A tryptophan in a loop just ahead of the active-site cysteines is the most distinctive residue of this site on an archaeal thioredoxin. The binder is a 121-residue nanobody (VHH), examined as a ranked series of variants. Structures and changes in binding alike are computational predictions, and none is confirmed by measurement.

Target sequence: MSSPEATSAPIHVESSDHLDELITDHEVVLVDYHAEWCGPCKMLEPTVEEIAEETDAVVAKVDIDELQELARSQQIRSVPTLQFYAHGEQLKEVIGVQSKEDLVDIIDAAA

Starting design: EVQLVESGGGLVQPGGSLTLSCAASGFTSRIYLTAWYRQAPGKKRELVAGIYYDGSASYADSVKGRFTISRDNAKNSVYLQMNSLRAEDTAVYYCAAYLLTPDGTGLKPYWGQGTLVTVSS

Computed backbone of the complex, before any changes:
Amino acid sequence: MSSPEATSAPIHVESSDHLDELITDHEVVLVDYHAEWCGPCKMLEPTVEEIAEETDAVVAKVDIDELQELARSQQIRSVPTLQFYAHGEQLKEVIGVQSKEDLVDIIDAAA
Amino acid sequence: EVQLVESGGGLVQPGGSLTLSCAASGFTSRIYLTAWYRQAPGKKRELVAGIYYDGSASYADSVKGRFTISRDNAKNSVYLQMNSLRAEDTAVYYCAAYLLTPDGTGLKPYWGQGTLVTVSS
Repeated sequence: MSSPEATSAPIHVESSDHLDELITDHEVVLVDYHAEWCGPCKMLEPTVEEIAEETDAVVAKVDIDELQELARSQQIRSVPTLQFYAHGEQLKEVIGVQSKEDLVDIIDAAA
Repeated sequence: EVQLVESGGGLVQPGGSLTLSCAASGFTSRIYLTAWYRQAPGKKRELVAGIYYDGSASYADSVKGRFTISRDNAKNSVYLQMNSLRAEDTAVYYCAAYLLTPDGTGLKPYWGQGTLVTVSS
């Protein structure tokens, strides 16, 4: 039995084009810029997994060591960085670990 | 002004050893993690080793047992001892320092310019 790939789990972004497609195709997208070595990013992981399961937002994870040009073009200067998109437009960017409640509030306001 | 300067690169035969150093200056707060990355021609940059503020170290599987990362706080320097070098270790090696953001919730990197290691028969 294969796991569903849908919006119920965070999606690993494979390219800049992949991220653009996600942002365009879904009403609310939370983009999580992270790295393997980043302790604060690991603390955030359960939170963004719950958001993907419990809300209609699509969670897109961008590894800044894999997609170095994308991270540079988005001016990602620290990790974790979270960007919220609604209807294809960036509404908000928050830096660092955030509580689930704060992230859900932003998502709910965007919907 | 924050600066990282790598040194110690060069040409070495397979099975040989090199020590890379990363000297840091201009930092006013403790570095959370100092890491070595490498990039071979035509490949993406990869993490090789890191040493955290508490002294714990981590290594990529491809170098585990052959490379050792260490730190000398008095000299603000981090070292990568590379033993049993192989041709696939040929790359430009970069040092990166990650500092906690002021509120402690994230990490911000600073990069050196790189030092070339060539492993050749």

Numbering is sequential along each chain and follows no antibody scheme. In the starting model, binder Leu33, Tyr98 and Leu107 lie against that tryptophan, target Trp37, while binder Tyr37 hydrogen-bonds to it and to target Asp65. Binder Thr105 and Leu107 form main-chain hydrogen bonds with target Val97 and Val79, respectively. Each step makes one substitution in the incumbent, the best design so far.

The Y52V variant's predicted grip on the target is looser than before. Tyr52, in CDR2, hydrogen-bonds to the backbone of target Trp37. A valine side chain cannot make that bond, and the variant has no reliably modelled binding mode. The starting design remains the incumbent.

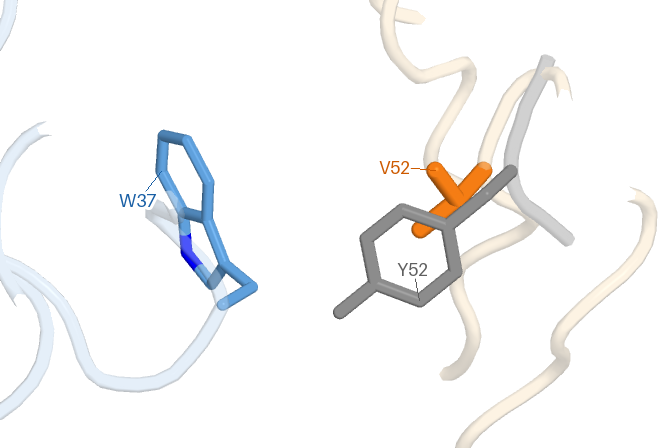
Y52V beside target Trp37, with the old side chain in gray, the new one in orange and the target in blue. These views use one predicted model apiece and draw its polar contacts as dashes; the description keeps to bonds found in a majority of the models.

Introduce G106V, in CDR3, and the result is a computed decline in binding. Gly106 only grazes target Pro40, Val79, Pro80 and Gly96. The variant cannot be placed with confidence, but a branched side chain plausibly lacks room between two binder residues whose backbones bond to the target. Glycine stays.

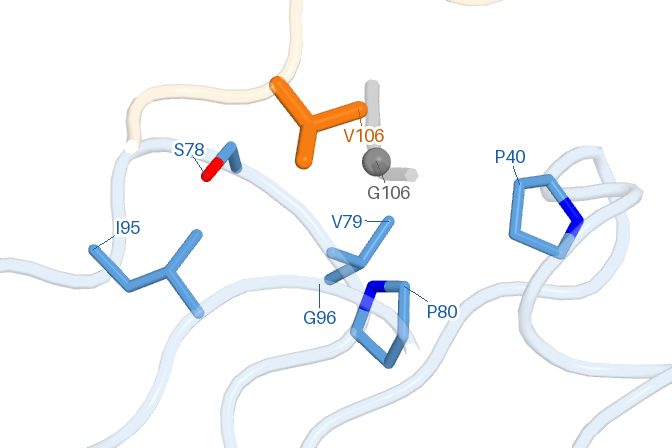
G106V among target Pro40, Val79, Pro80 and Gly96.

For the binder carrying Y98F, predicted association with the target is favored over that of the incumbent. This CDR3 residue rests against target Trp37 both before and after. Only the hydroxyl is removed, which suggests that a nonpolar group better suits the space beside the indole ring. Y98F is carried forward.

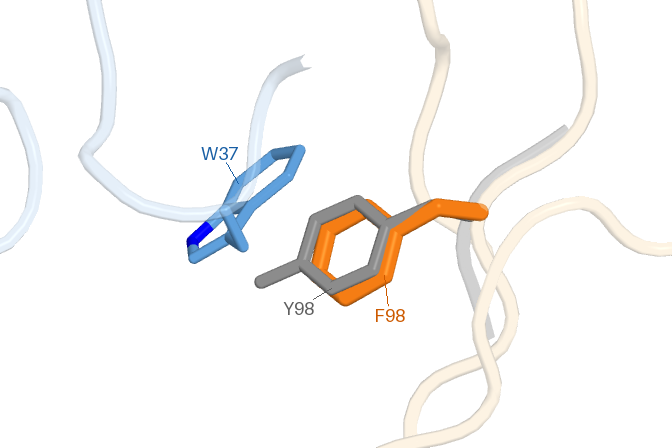
Y98F beside target Trp37.

The Y32V variant's modelled grip is far looser than the incumbent's. Tyr32, in CDR1, hydrogen-bonds to the backbone of target Gly39, in a helix. Valine has neither the reach nor the hydroxyl for this, a possible cause of the decline, although the variant's geometry is uncertain. Tyr32 is retained.

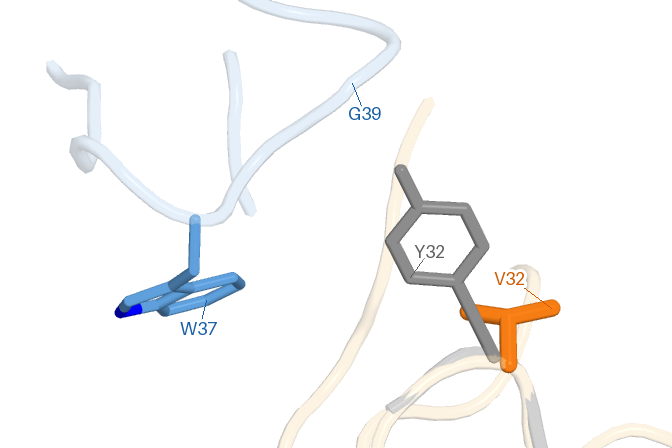
Y32V laid onto the earlier design's pose, with target Trp37 and Gly39.

Introducing F98T brings a predicted decline in binding. Threonine still contacts target Trp37, but being small and polar it probably covers the indole less well than phenylalanine. Elsewhere, binder Lys108 gains contact with target Ser78, and binder Tyr52 loses its hydrogen bond. The incumbent keeps Phe98.

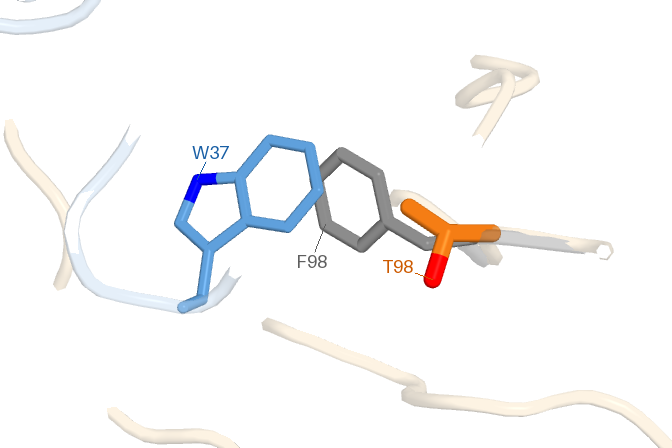
F98T beside target Trp37.

With G106I, computed association is strongly disfavored relative to the incumbent. Where glycine sits lightly against target Pro40, Val79, Pro80 and Gly96, isoleucine yields no dependable model of the complex. It is larger than valine and fares worse, consistent with crowding, and it is discarded.

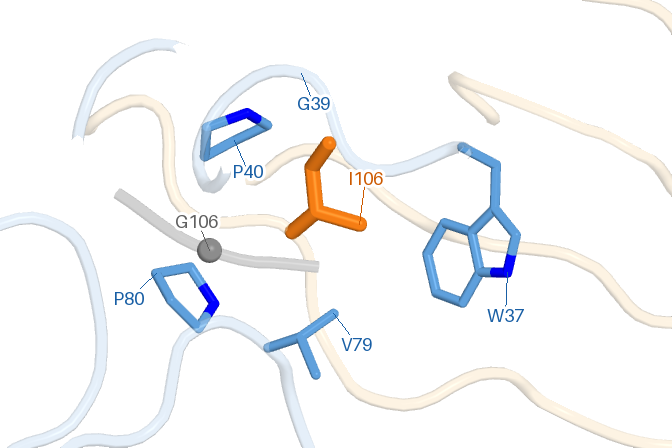
G106I laid onto the earlier design's pose, with target Trp37, Gly39, Pro40, Val79 and Pro80.

The G106N variant's grip is predicted to be far looser, and its position on the target is unresolved. A polar amide thus replaces glycine no more successfully than the branched hydrocarbons do, which points to size or backbone shape as the constraint. The incumbent is unchanged.

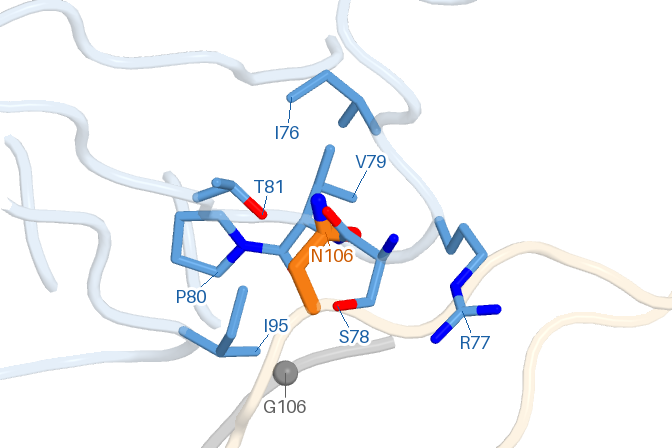
G106N laid onto the earlier design's pose, with target Ile76 through Thr81 and Ile95.

Introduce P109L, in CDR3, and the model gives a large improvement in binding. Pro109 only brushes target Arg77, whereas leucine lies against both Trp37 and Arg77 and forms a main-chain hydrogen bond with the latter. Replacing proline frees a backbone NH and relaxes the chain, which may let it pair with the target loop while the new side chain covers the indole. Binder Tyr52 loses its hydrogen bond in this model. P109L joins Y98F in the incumbent.

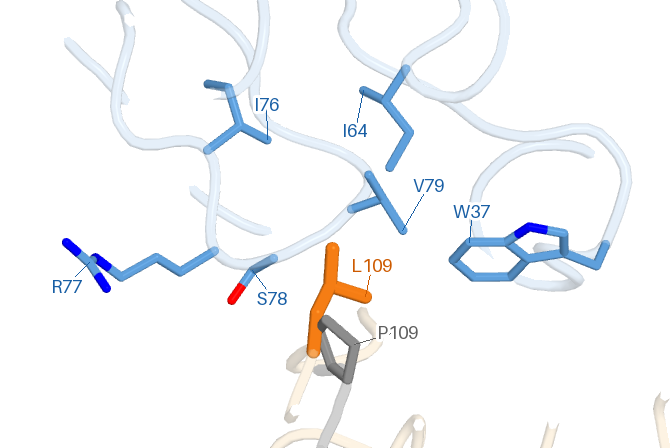
P109L with target Trp37, Ile64 and Ile76 through Val79.

For the binder carrying L107W, in CDR3, predicted association is strongly disfavored. Leu107 fits against target Trp37, Cys38 and Pro40. Tryptophan keeps those contacts and the main-chain bond to Val79, and also reaches target Gly39, but binder Tyr32 loses its bond to that same glycine. The bulky ring may displace its neighbor, and leucine stays.

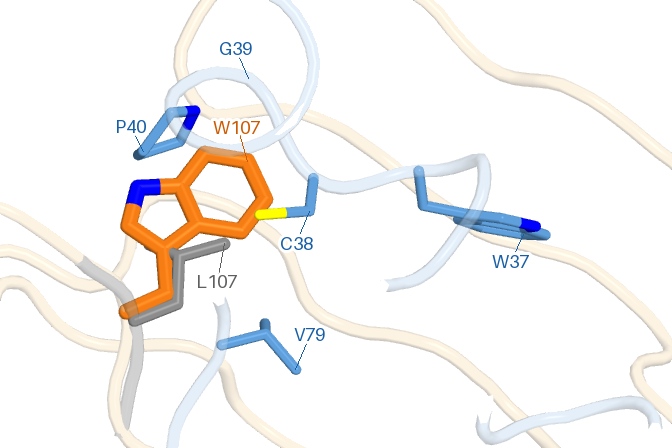
L107W with target Trp37 through Pro40 and Val79.

The F98M variant's computed grip is tighter than before. Methionine preserves the contact with target Trp37, while binder Leu109 shifts its packing from target Arg77 to Ser78. A flexible nonpolar chain may mold to the indole better than a rigid ring does. The incumbent now carries Met98 and Leu109.

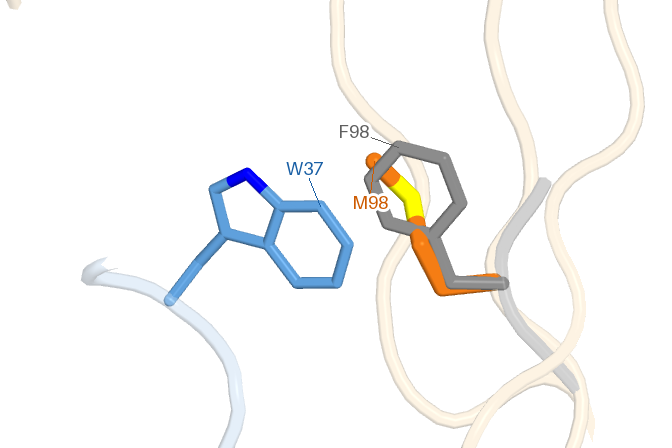
F98M beside target Trp37.

Introducing M98W produces a large decline in predicted binding. The new ring touches target Ile64, Ser78 and Val79 as well as Trp37. However, binder Tyr37 loses its hydrogen bond to target Trp37 and its packing against Asp65, and binder Leu109 comes away from Trp37. The added bulk appears to disrupt more valuable contacts than it makes, and Met98 is kept.

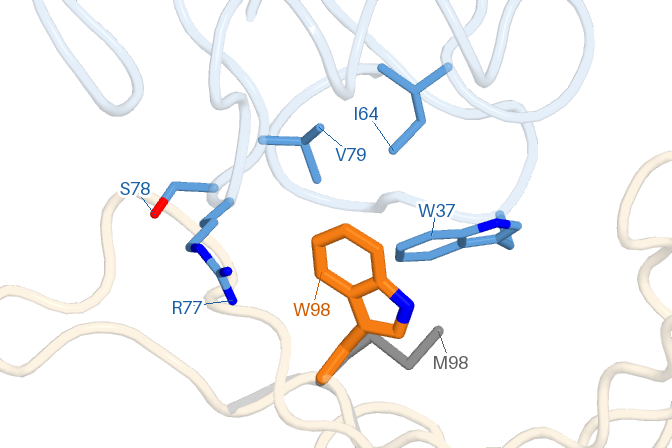
M98W with target Trp37, Ile64, Arg77, Ser78 and Val79.

With Y52I, modelled association is heavily disfavored relative to the incumbent, and no trustworthy arrangement of the complex emerges. By this step Tyr52 only skims target Trp37, so its contacts do not explain the size of the loss. Tyrosine remains.

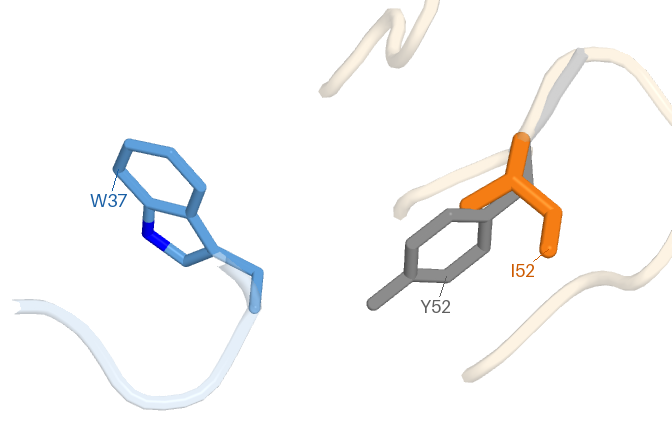
Y52I laid onto the earlier design's pose, with target Trp37.

The L107Y variant's expected grip is far looser than the incumbent's. Tyrosine retains contact with target Trp37 and Pro40 and the main-chain bond to Val79, but gives up Cys38. As with tryptophan here, binder Tyr32 loses its bond to target Gly39, suggesting that large aromatic rings fit this spot poorly. Leu107 is retained.

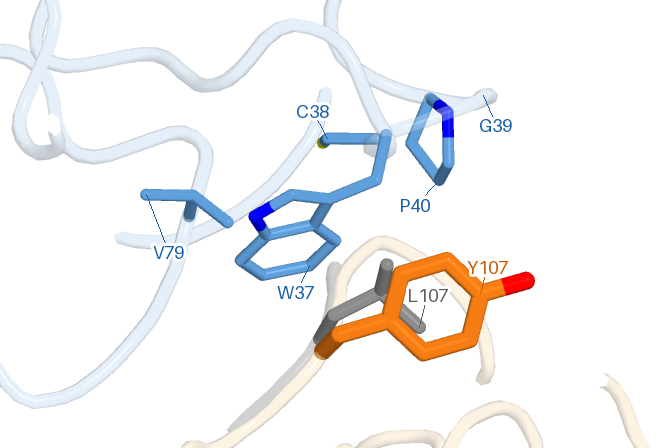
L107Y with target Trp37 through Pro40 and Val79.

Introduce G106S and there is no appreciable shift in predicted binding. Serine makes the same glancing contacts as glycine and adds another with target Ile95. The gap seems to accept a very small side chain without rewarding it, and the incumbent keeps glycine.

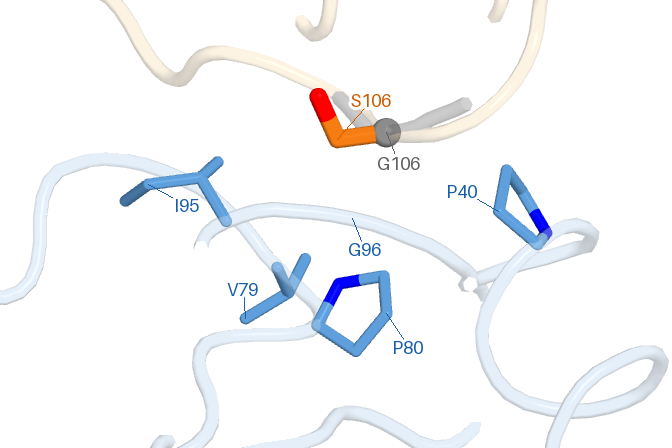
G106S among target Pro40, Val79, Pro80, Ile95 and Gly96.

For the binder carrying L109E, computed association is disfavored. Glutamate keeps the main-chain bond to target Arg77 and the contact with Trp37 but loses Ser78, and binder Arg45 now lies near the like-charged target Arg72. That repulsion, or the cost of placing a carboxylate against the indole, may account for the decline. Leucine stays.

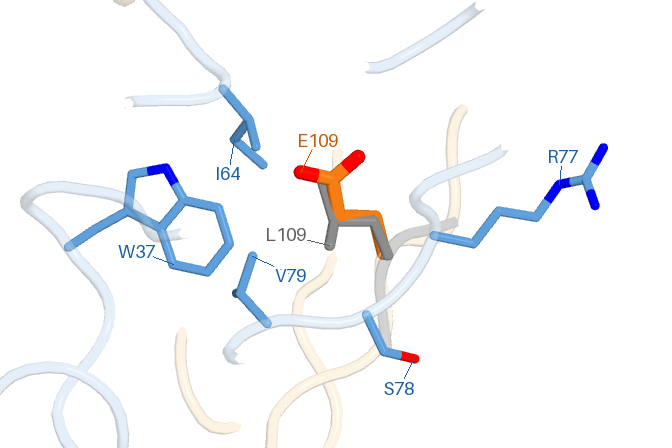
L109E with target Trp37, Ile64, Arg77, Ser78 and Val79.

The Y52H variant's predicted grip is far looser than before. Histidine, like tyrosine, makes only marginal contact with target Trp37, so the interface offers no explanation. Tyr52 may instead support the shape of the binder's own loops, and it is kept.

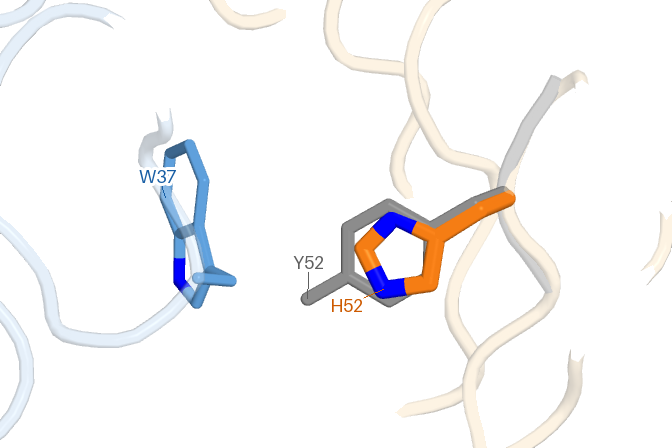
Y52H beside target Trp37.

The best design overall differs from the start by Y98M and P109L. Its predicted binding is far better, and its interface is modelled with confidence.

Final design: EVQLVESGGGLVQPGGSLTLSCAASGFTSRIYLTAWYRQAPGKKRELVAGIYYDGSASYADSVKGRFTISRDNAKNSVYLQMNSLRAEDTAVYYCAAMLLTPDGTGLKLYWGQGTLVTVSS

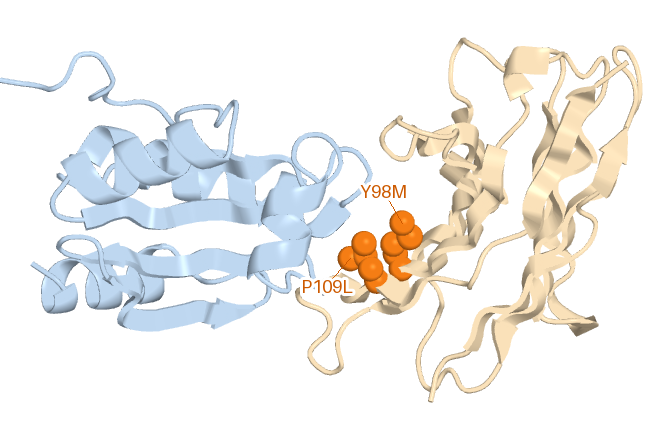
The whole final complex, with the target in pale blue, the binder in pale orange and the substituted Met98 and Leu109 side chains as orange spheres.

The predictions favor a binder that surrounds target Trp37 with medium-sized nonpolar side chains, here Leu33, Met98, Leu107 and Leu109. Main-chain hydrogen bonds from binder positions 105, 107 and 109 fasten CDR3 to target Val97, Val79 and Arg77. The framework adds contacts that no step tests: Tyr37 with target Trp37 and Asp65, and Lys44 and Arg45 with target Gln68.

Among the binder residues tried, the predictions prefer methionine at 98, leucine at 107 and 109, and glycine or serine at 106. They also favor tyrosine at 32, where it bonds to target Gly39, and at 52, despite its scant contact. They disfavor anything larger than serine at 106, bulky aromatics at 107, threonine or tryptophan at 98, and proline or glutamate at 109. A side chain that touches more of the target is not expected to help if it costs its neighbors their contacts.